# Side-chain swaps in a minibinder against cyclic pyranopterin monophosphate synthase

The surface this binder covers is one face of a helix, plus the loop leading into it, on bacterial cyclic pyranopterin monophosphate synthase. The 88-residue minibinder meets it with helices 1 and 4. All structures and binding effects here are computed, with no experimental test.

Target: MEKKLSHINASGNAEMVDVSEKQVSSRIAIASGRVLFPTEVYKELRQQDFLGKKGSIVQTAVIAGIQGVKKTSELIPLCHQINLTKIDVDIVPGDNQFLITCTVKCDGKTGVEMEALTGVSVAALTLYDMCKALSQDIVISTIQLERKSGGKNDYER

Starting binder: ENDAIDFLRQFLANQGLSKKEQNALVKEFERIAAKLGGLTAENLAIFIMRLLVEAGKEHQIEFQYDLIGAFFGVDAEDIRRVAERARQ

Backbone model:
Amino acid sequence: MEKKLSHINASGNAEMVDVSEKQVSSRIAIASGRVLFPTEVYKELRQQDFLGKKGSIVQTAVIAGIQGVKKTSELIPLCHQINLTKIDVDIVPGDNQFLITCTVKCDGKTGVEMEALTGVSVAALTLYDMCKALSQDIVISTIQLERKSGGKNDYER
Amino acid sequence: ENDAIDFLRQFLANQGLSKKEQNALVKEFERIAAKLGGLTAENLAIFIMRLLVEAGKEHQIEFQYDLIGAFFGVDAEDIRRVAERARQ
């Protein structure tokens, strides 16, 4: 039997998933994304120790990612509000890029993969915003789910 | 998780502190904040300001007030006013 799109009822209209009968469990999701820079732009950022013109761009992006995770139900219309037990946003410099990883945990009735993806997305947008004066060629790339567990259907990339 | 604790951990990580050091300072912040009316943006700003003064990094203080203001959805000037009063 083919799977149906999430949040679509039998009439083909959008609806929130009913979770009233689901069991509370410990749930985790991990998402990742990348922000790619032209080589000359990245060299400039390294020379400035990734501070940007108003301070550390990494700290700013991490804080923004955490806010994004917490506000996911305000941004993604059909997501439930979830009480989260852990939010971790990590940004690692790499080969002309930043690698963003967002880990989210909850004790709840629904998975937190959308929260993890939102955290990565907002952190990536913040890195773009802080660096955009240096180049219009910065690319947000490969935002993807890496892992989820604790629900019915676990996933690992 | 409390927003002030989340911010503080990320600040300490950005300063290069180990997880052990982060945990110790978060515990200290919680203890001090409990005596000062809670885990508020203002108490966080005071704590971070004092850490930066002790580390000889006063040039970062204004940036942290701005970021705290943005994170908590409050006016950074209000954060600055309270924290700078405590600094004097």

Each mutant is built on and compared with the template, meaning the best design so far. All swaps are in the binder.

## p.Gln64Asp and p.Phe71Tyr

On binder helix 4, Gln64 hydrogen-bonds to target Gln59, while Phe71 lies against target Ile63, Ile66 and Gln67. The model reports impaired binding for this pair. No reliable pose emerges, so contacts cannot tell us which swap is responsible.

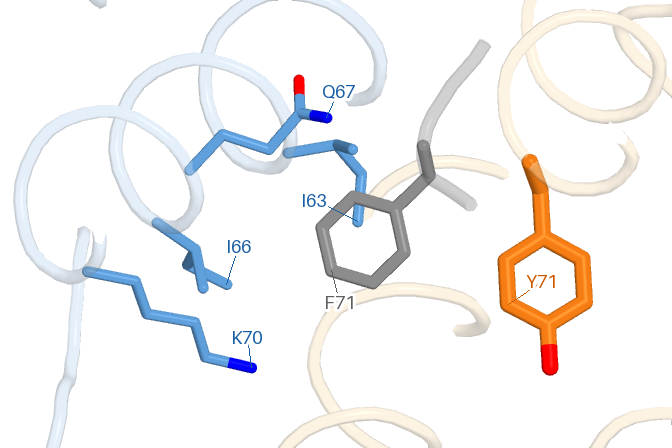
p.Phe71Tyr overlaid on the template's pose near target Ile63, Ile66 and Gln67, with the old side chain gray, the new one orange and target residues blue. Dashes in these pictures mark polar contacts in a single prediction; the text follows the consensus of the predictions, so the two can differ.

## p.Gln10Val

Gln10, on binder helix 1, rests on target Val62, Ile63 and Ile66. Valine here seems highly favorable to predicted binding, and this mutant becomes the template. Val10 touches target Gln59, Val62 and Ile63. A compact hydrocarbon probably suits this greasy patch better than an amide, which must shed water to be buried.

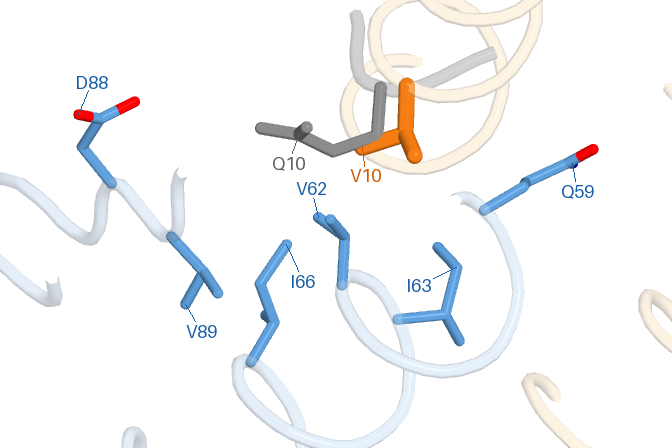
p.Gln10Val beside target Gln59, Val62, Ile63 and Ile66.

## p.Phe7Asn and p.Phe71Tyr

Binder Phe7, on helix 1, contacts target Ile63, and binder Phe71 contacts target Ile63 and Gln67. With both swaps, affinity is expected to fall sharply. The mutant cannot be placed with confidence, perhaps because both add polarity around the same isoleucine.

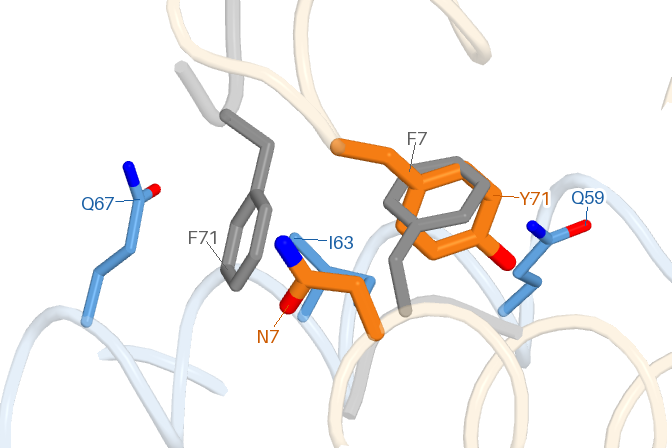
p.Phe7Asn and p.Phe71Tyr overlaid on the template's pose near target Gln59, Ile63 and Gln67.

## p.Phe11Tyr and p.Phe63Leu

Binder Phe11 (helix 1) leans on target Gln59, and binder Phe63 (helix 4) on target Ser56. Here, modeled binding gets worse. Both replacements only graze those partners, a loss that may outweigh the contact binder Phe71 gains with target Ile66.

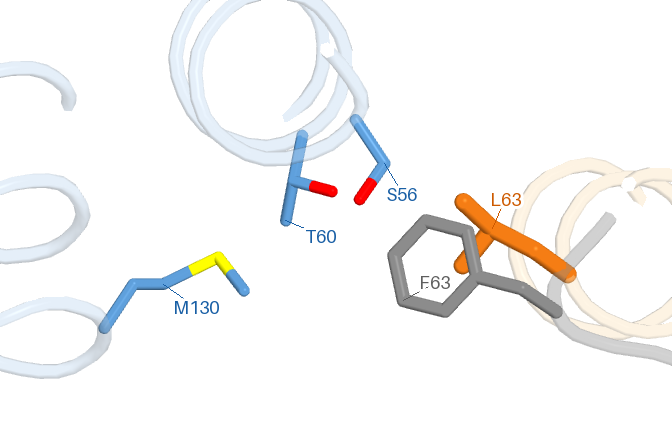
p.Phe63Leu beside target Ser56, Thr60 and Met130.

## p.Phe7Ile and p.Asn14Asp

Along binder helix 1, Phe7 touches target Ile63, while Asn14 contacts target Gly55 and Gln59 and hydrogen-bonds to the glycine's backbone. Predicted recognition improves in this mutant, making it the template.

Ile7 keeps target Ile63, and Asp14 keeps only target Gln59. Binder Leu67 and Phe71 gain target Ile63 and Ile66, respectively, while binder Asp6 loses its salt bridge to target Lys70. Closer nonpolar packing may explain the gain, but neither swap can be credited alone.

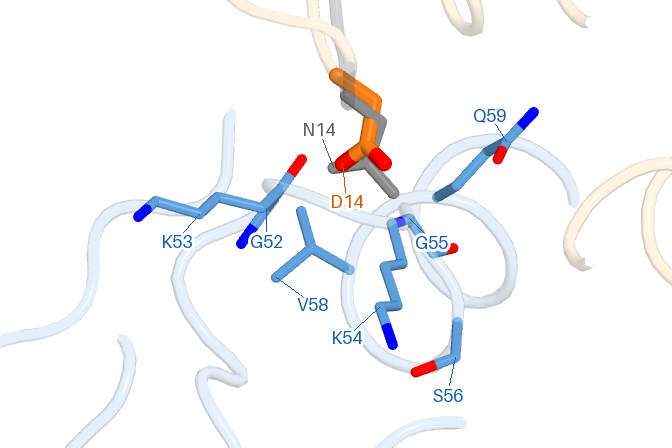
p.Asn14Asp beside target Gly55, Ser56 and Gln59.

## p.Asp14Gln and p.Phe71Met

Binder Asp14 touches target Gln59, and binder Phe71 spans target Ile63, Ile66, Gln67 and Lys70. The computed result is severely impaired binding. Gln14 retains its partner, but Met71 reaches only target Ile63. Losing the broad ring plausibly costs more than binder Asp3 and Asp6 recover through new polar contacts with target Gln67 and Lys70.

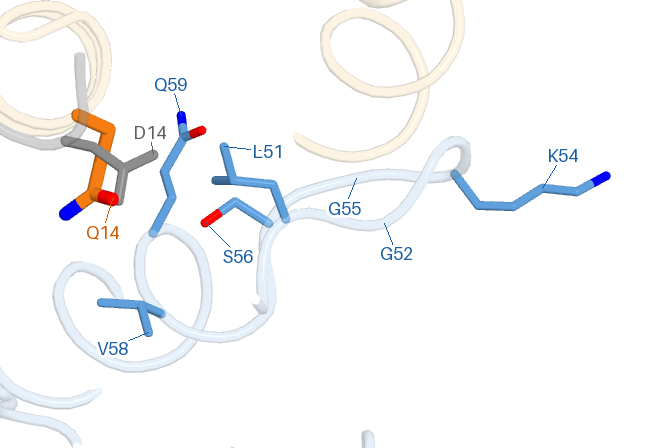
p.Asp14Gln beside target Ser56, Val58 and Gln59.

## p.Phe11Ile and p.Ala70Tyr

Binder Phe11 now just brushes target Gln59, as binder Ala70 (helix 4) does target Gln67. Together the swaps appear very unfavorable to modeled binding. Without a dependable pose, crowding by the much larger tyrosine is only a guess.

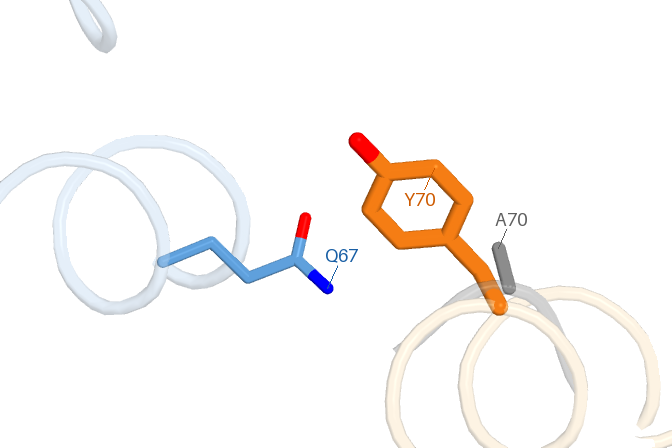
p.Ala70Tyr overlaid on the template's pose near target Gln67.

## p.His59Tyr and p.Gln64Leu

On binder helix 4, His59 has no lasting target contact, while Gln64 hydrogen-bonds to target Gln59. Affinity is predicted to drop steeply. The pose is uncertain, though leucine's side chain cannot form that hydrogen bond, which may contribute.

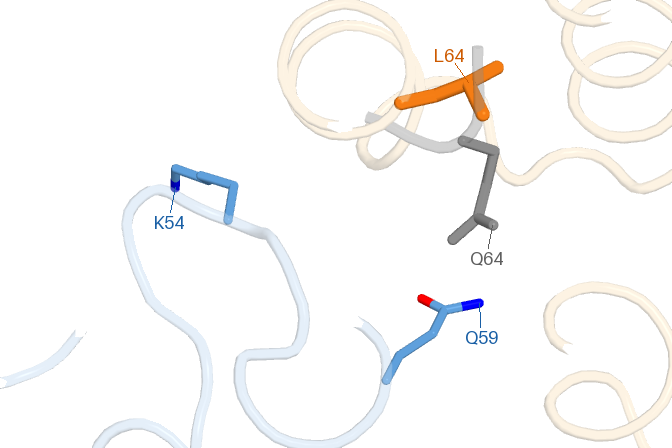
p.Gln64Leu beside target Lys54 and Gln59.

## p.Ile7Asn

Binder Ile7 sits against target Ile63. With asparagine there, computed binding gets much worse, and no convincing complex forms in the model. The two side chains are similar in size, so lost hydrophobicity is the likely cause.

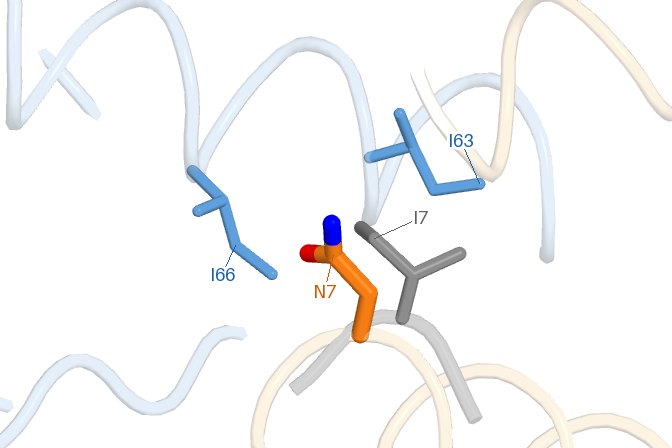
p.Ile7Asn overlaid on the template's pose near target Ile63 and Ile66.

## p.Leu67Phe

Leu67, on binder helix 4, nestles among target Gln59, Thr60 and Ile63. Predicted recognition is far poorer than the template's, with no trustworthy pose. Phenylalanine is also hydrophobic, so the trouble is probably fitting a larger, rigid ring into this space.

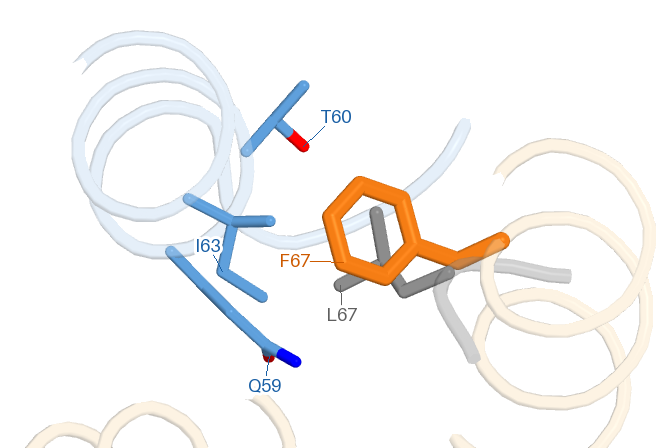
p.Leu67Phe beside target Gln59, Thr60 and Ile63.

## p.Gln60Trp

Gln60, on binder helix 4, makes no persistent contact with the target. The model returns greatly impaired binding and cannot settle on a placement. The contacts do not explain this, although tryptophan's bulk might obstruct the approach.

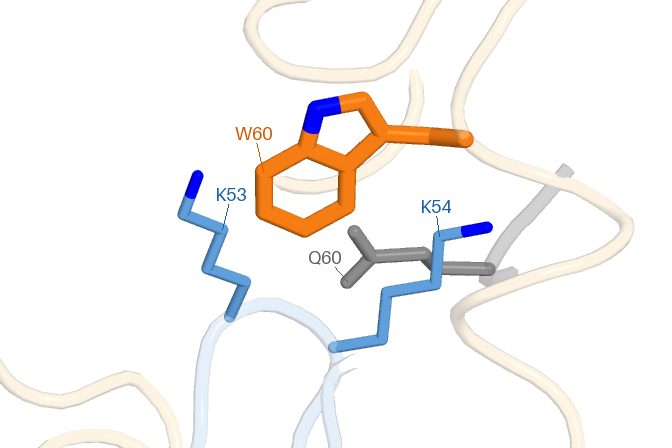
p.Gln60Trp overlaid on the template's pose near target Lys53 and Lys54.

## p.Asp14Pro and p.Gln60Leu

Binder Asp14 meets target Gln59, whereas binder Gln60 has no regular partner. This pair looks strongly unfavorable to predicted binding. Neither new residue holds a target contact. Proline lacks a backbone NH and may also distort helix 1, but its effect is not isolated.

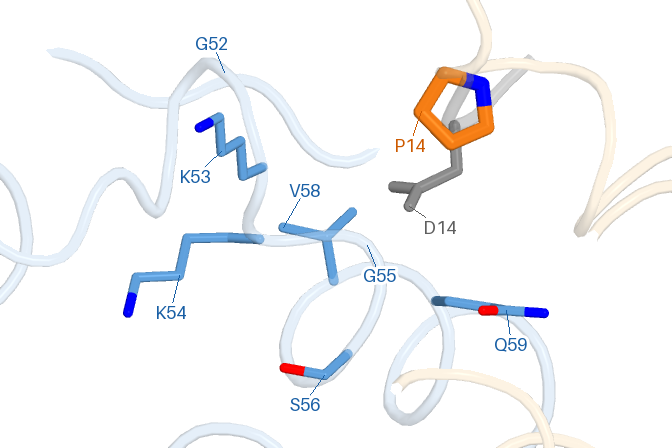
p.Asp14Pro beside target Gly55, Ser56 and Gln59.

## p.Ile7Phe and p.Ala13Lys

On binder helix 1, Ile7 touches target Ile63, and Ala13 has no stable contact across the interface. Affinity is expected to increase, so this mutant becomes the template.

The restored Phe7 still covers target Ile63. Lys13 forms a salt bridge with Asp90 on a target strand, and binder Asp6 regains target Lys70. The added charge pairing is a plausible reason, though the two swaps are not separated.

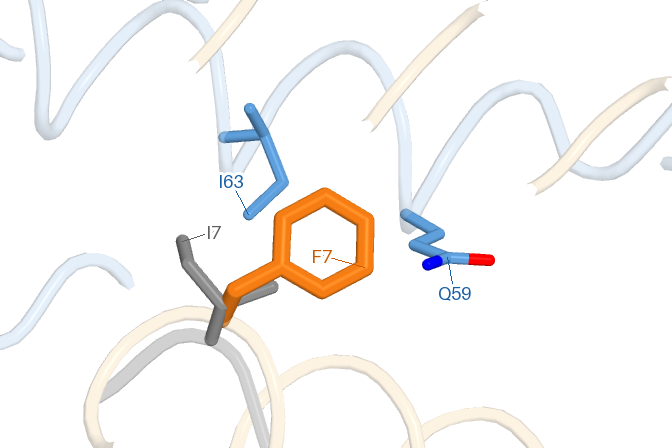
p.Ile7Phe beside target Gln59 and Ile63.

## p.Asp14Glu and p.Phe63Tyr

Binder Asp14 now hydrogen-bonds to target Ser56 and touches target Gln59, while binder Phe63 lies on target Lys54 and Gly55. For this pair, modeled binding gets worse. Glu14 contacts target Val58 and Gln59 but loses the serine bond. Tyr63 keeps its loop contacts and adds a hydrogen bond to target Thr60, which may not repay that loss.

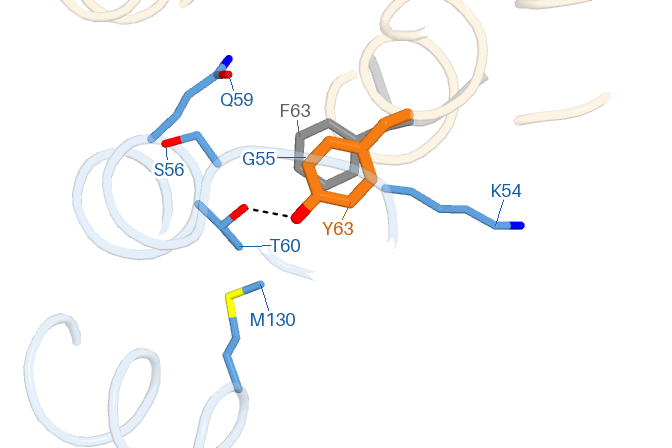
p.Phe63Tyr beside target Lys54, Gly55 and Thr60.

## p.Val10Lys and p.Leu67Tyr

Binder Val10 contacts target Gln59, Val62 and Ile63, and binder Leu67 contacts target Gln59, Thr60 and Ile63. Computed recognition is much poorer than the template's. The binding geometry is unresolved, but a buried charge at 10 or an oversized ring at 67 could each be to blame.

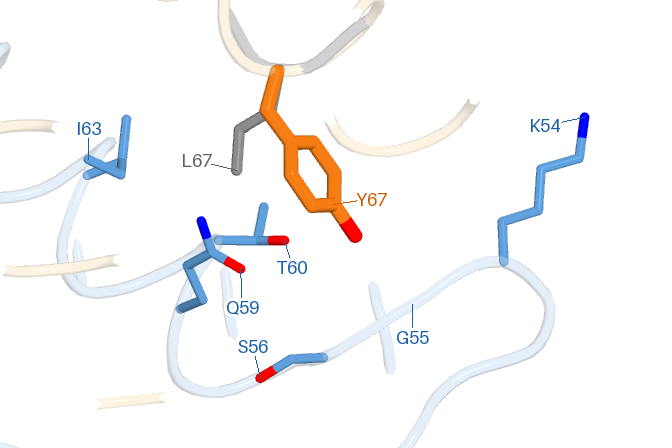
p.Leu67Tyr overlaid on the template's pose near target Gln59, Thr60 and Ile63.

## p.Phe71Gln

Binder Phe71 covers target Ile63, Ile66 and Gln67, with a backbone hydrogen bond to the last. The model shows heavily impaired binding. Gln71 merely skims target Ile63 and Gln67, suggesting that a flexible amide cannot replace the ring's wide nonpolar face.

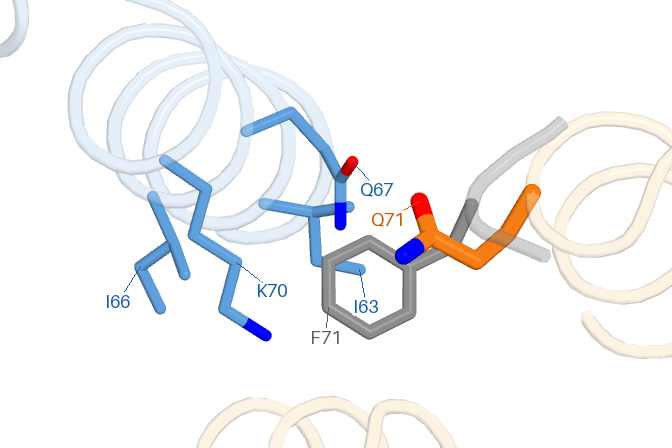
p.Phe71Gln beside target Ile63, Ile66, Gln67 and Lys70.

## p.Ala34Glu and p.Ala70Ser

Ala34, on binder helix 2, has no consistent target contact, and binder Ala70 lightly touches target Gln67. These swaps seem to matter little to predicted binding, so the template stays. Glu34 remains unengaged. Ser70 gains a backbone hydrogen bond to target Gln67 as binder Phe71 loses its own, possibly an even trade.

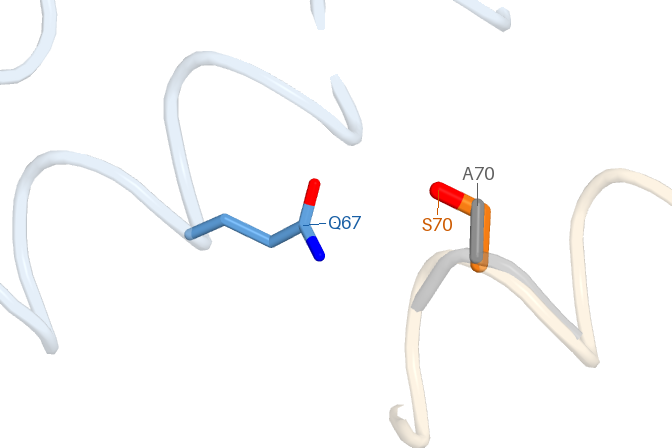
p.Ala70Ser beside target Gln67.

## The resulting design and what this target wants

The best design carries p.Gln10Val, p.Ala13Lys and p.Asn14Asp, with position 7 back at phenylalanine. It is predicted to bind far better than the start, and its interface is modeled with confidence.

Final binder: ENDAIDFLRVFLKDQGLSKKEQNALVKEFERIAAKLGGLTAENLAIFIMRLLVEAGKEHQIEFQYDLIGAFFGVDAEDIRRVAERARQ

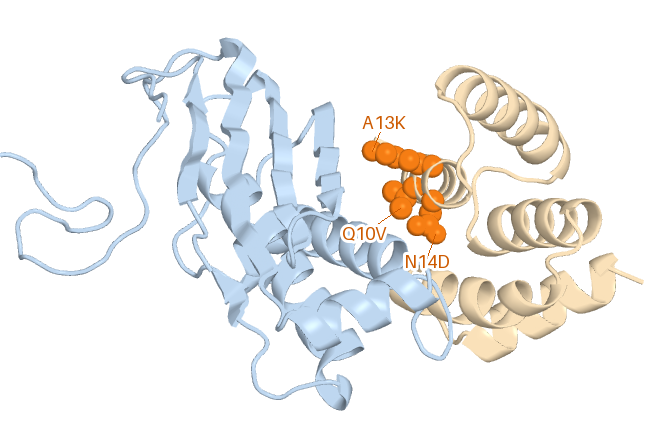
The final complex, with the target pale blue, the binder pale orange and side chains that differ from the start as orange spheres.

The predictions favor a hydrophobic cluster around target Ile63. On the binder, that means a compact valine at 10, phenylalanine or isoleucine at 7, leucine rather than an aromatic at 67, and phenylalanine at 71.

Around that cluster, the favored design supplies polar partners. Binder Asp3 and Asp6 pair with target Lys70, and binder Lys13 with target Asp90. Binder Asp14 and Gln64 hydrogen-bond to target Ser56 and Gln59, respectively, while binder Phe63 covers the target loop. None of these outer positions is changed alone, so their individual worth is less certain.

The predictions argue against polar side chains in the cluster, large rings at binder positions 60 and 67 and, on the weaker evidence of paired swaps, proline at 14 or tyrosine at 70.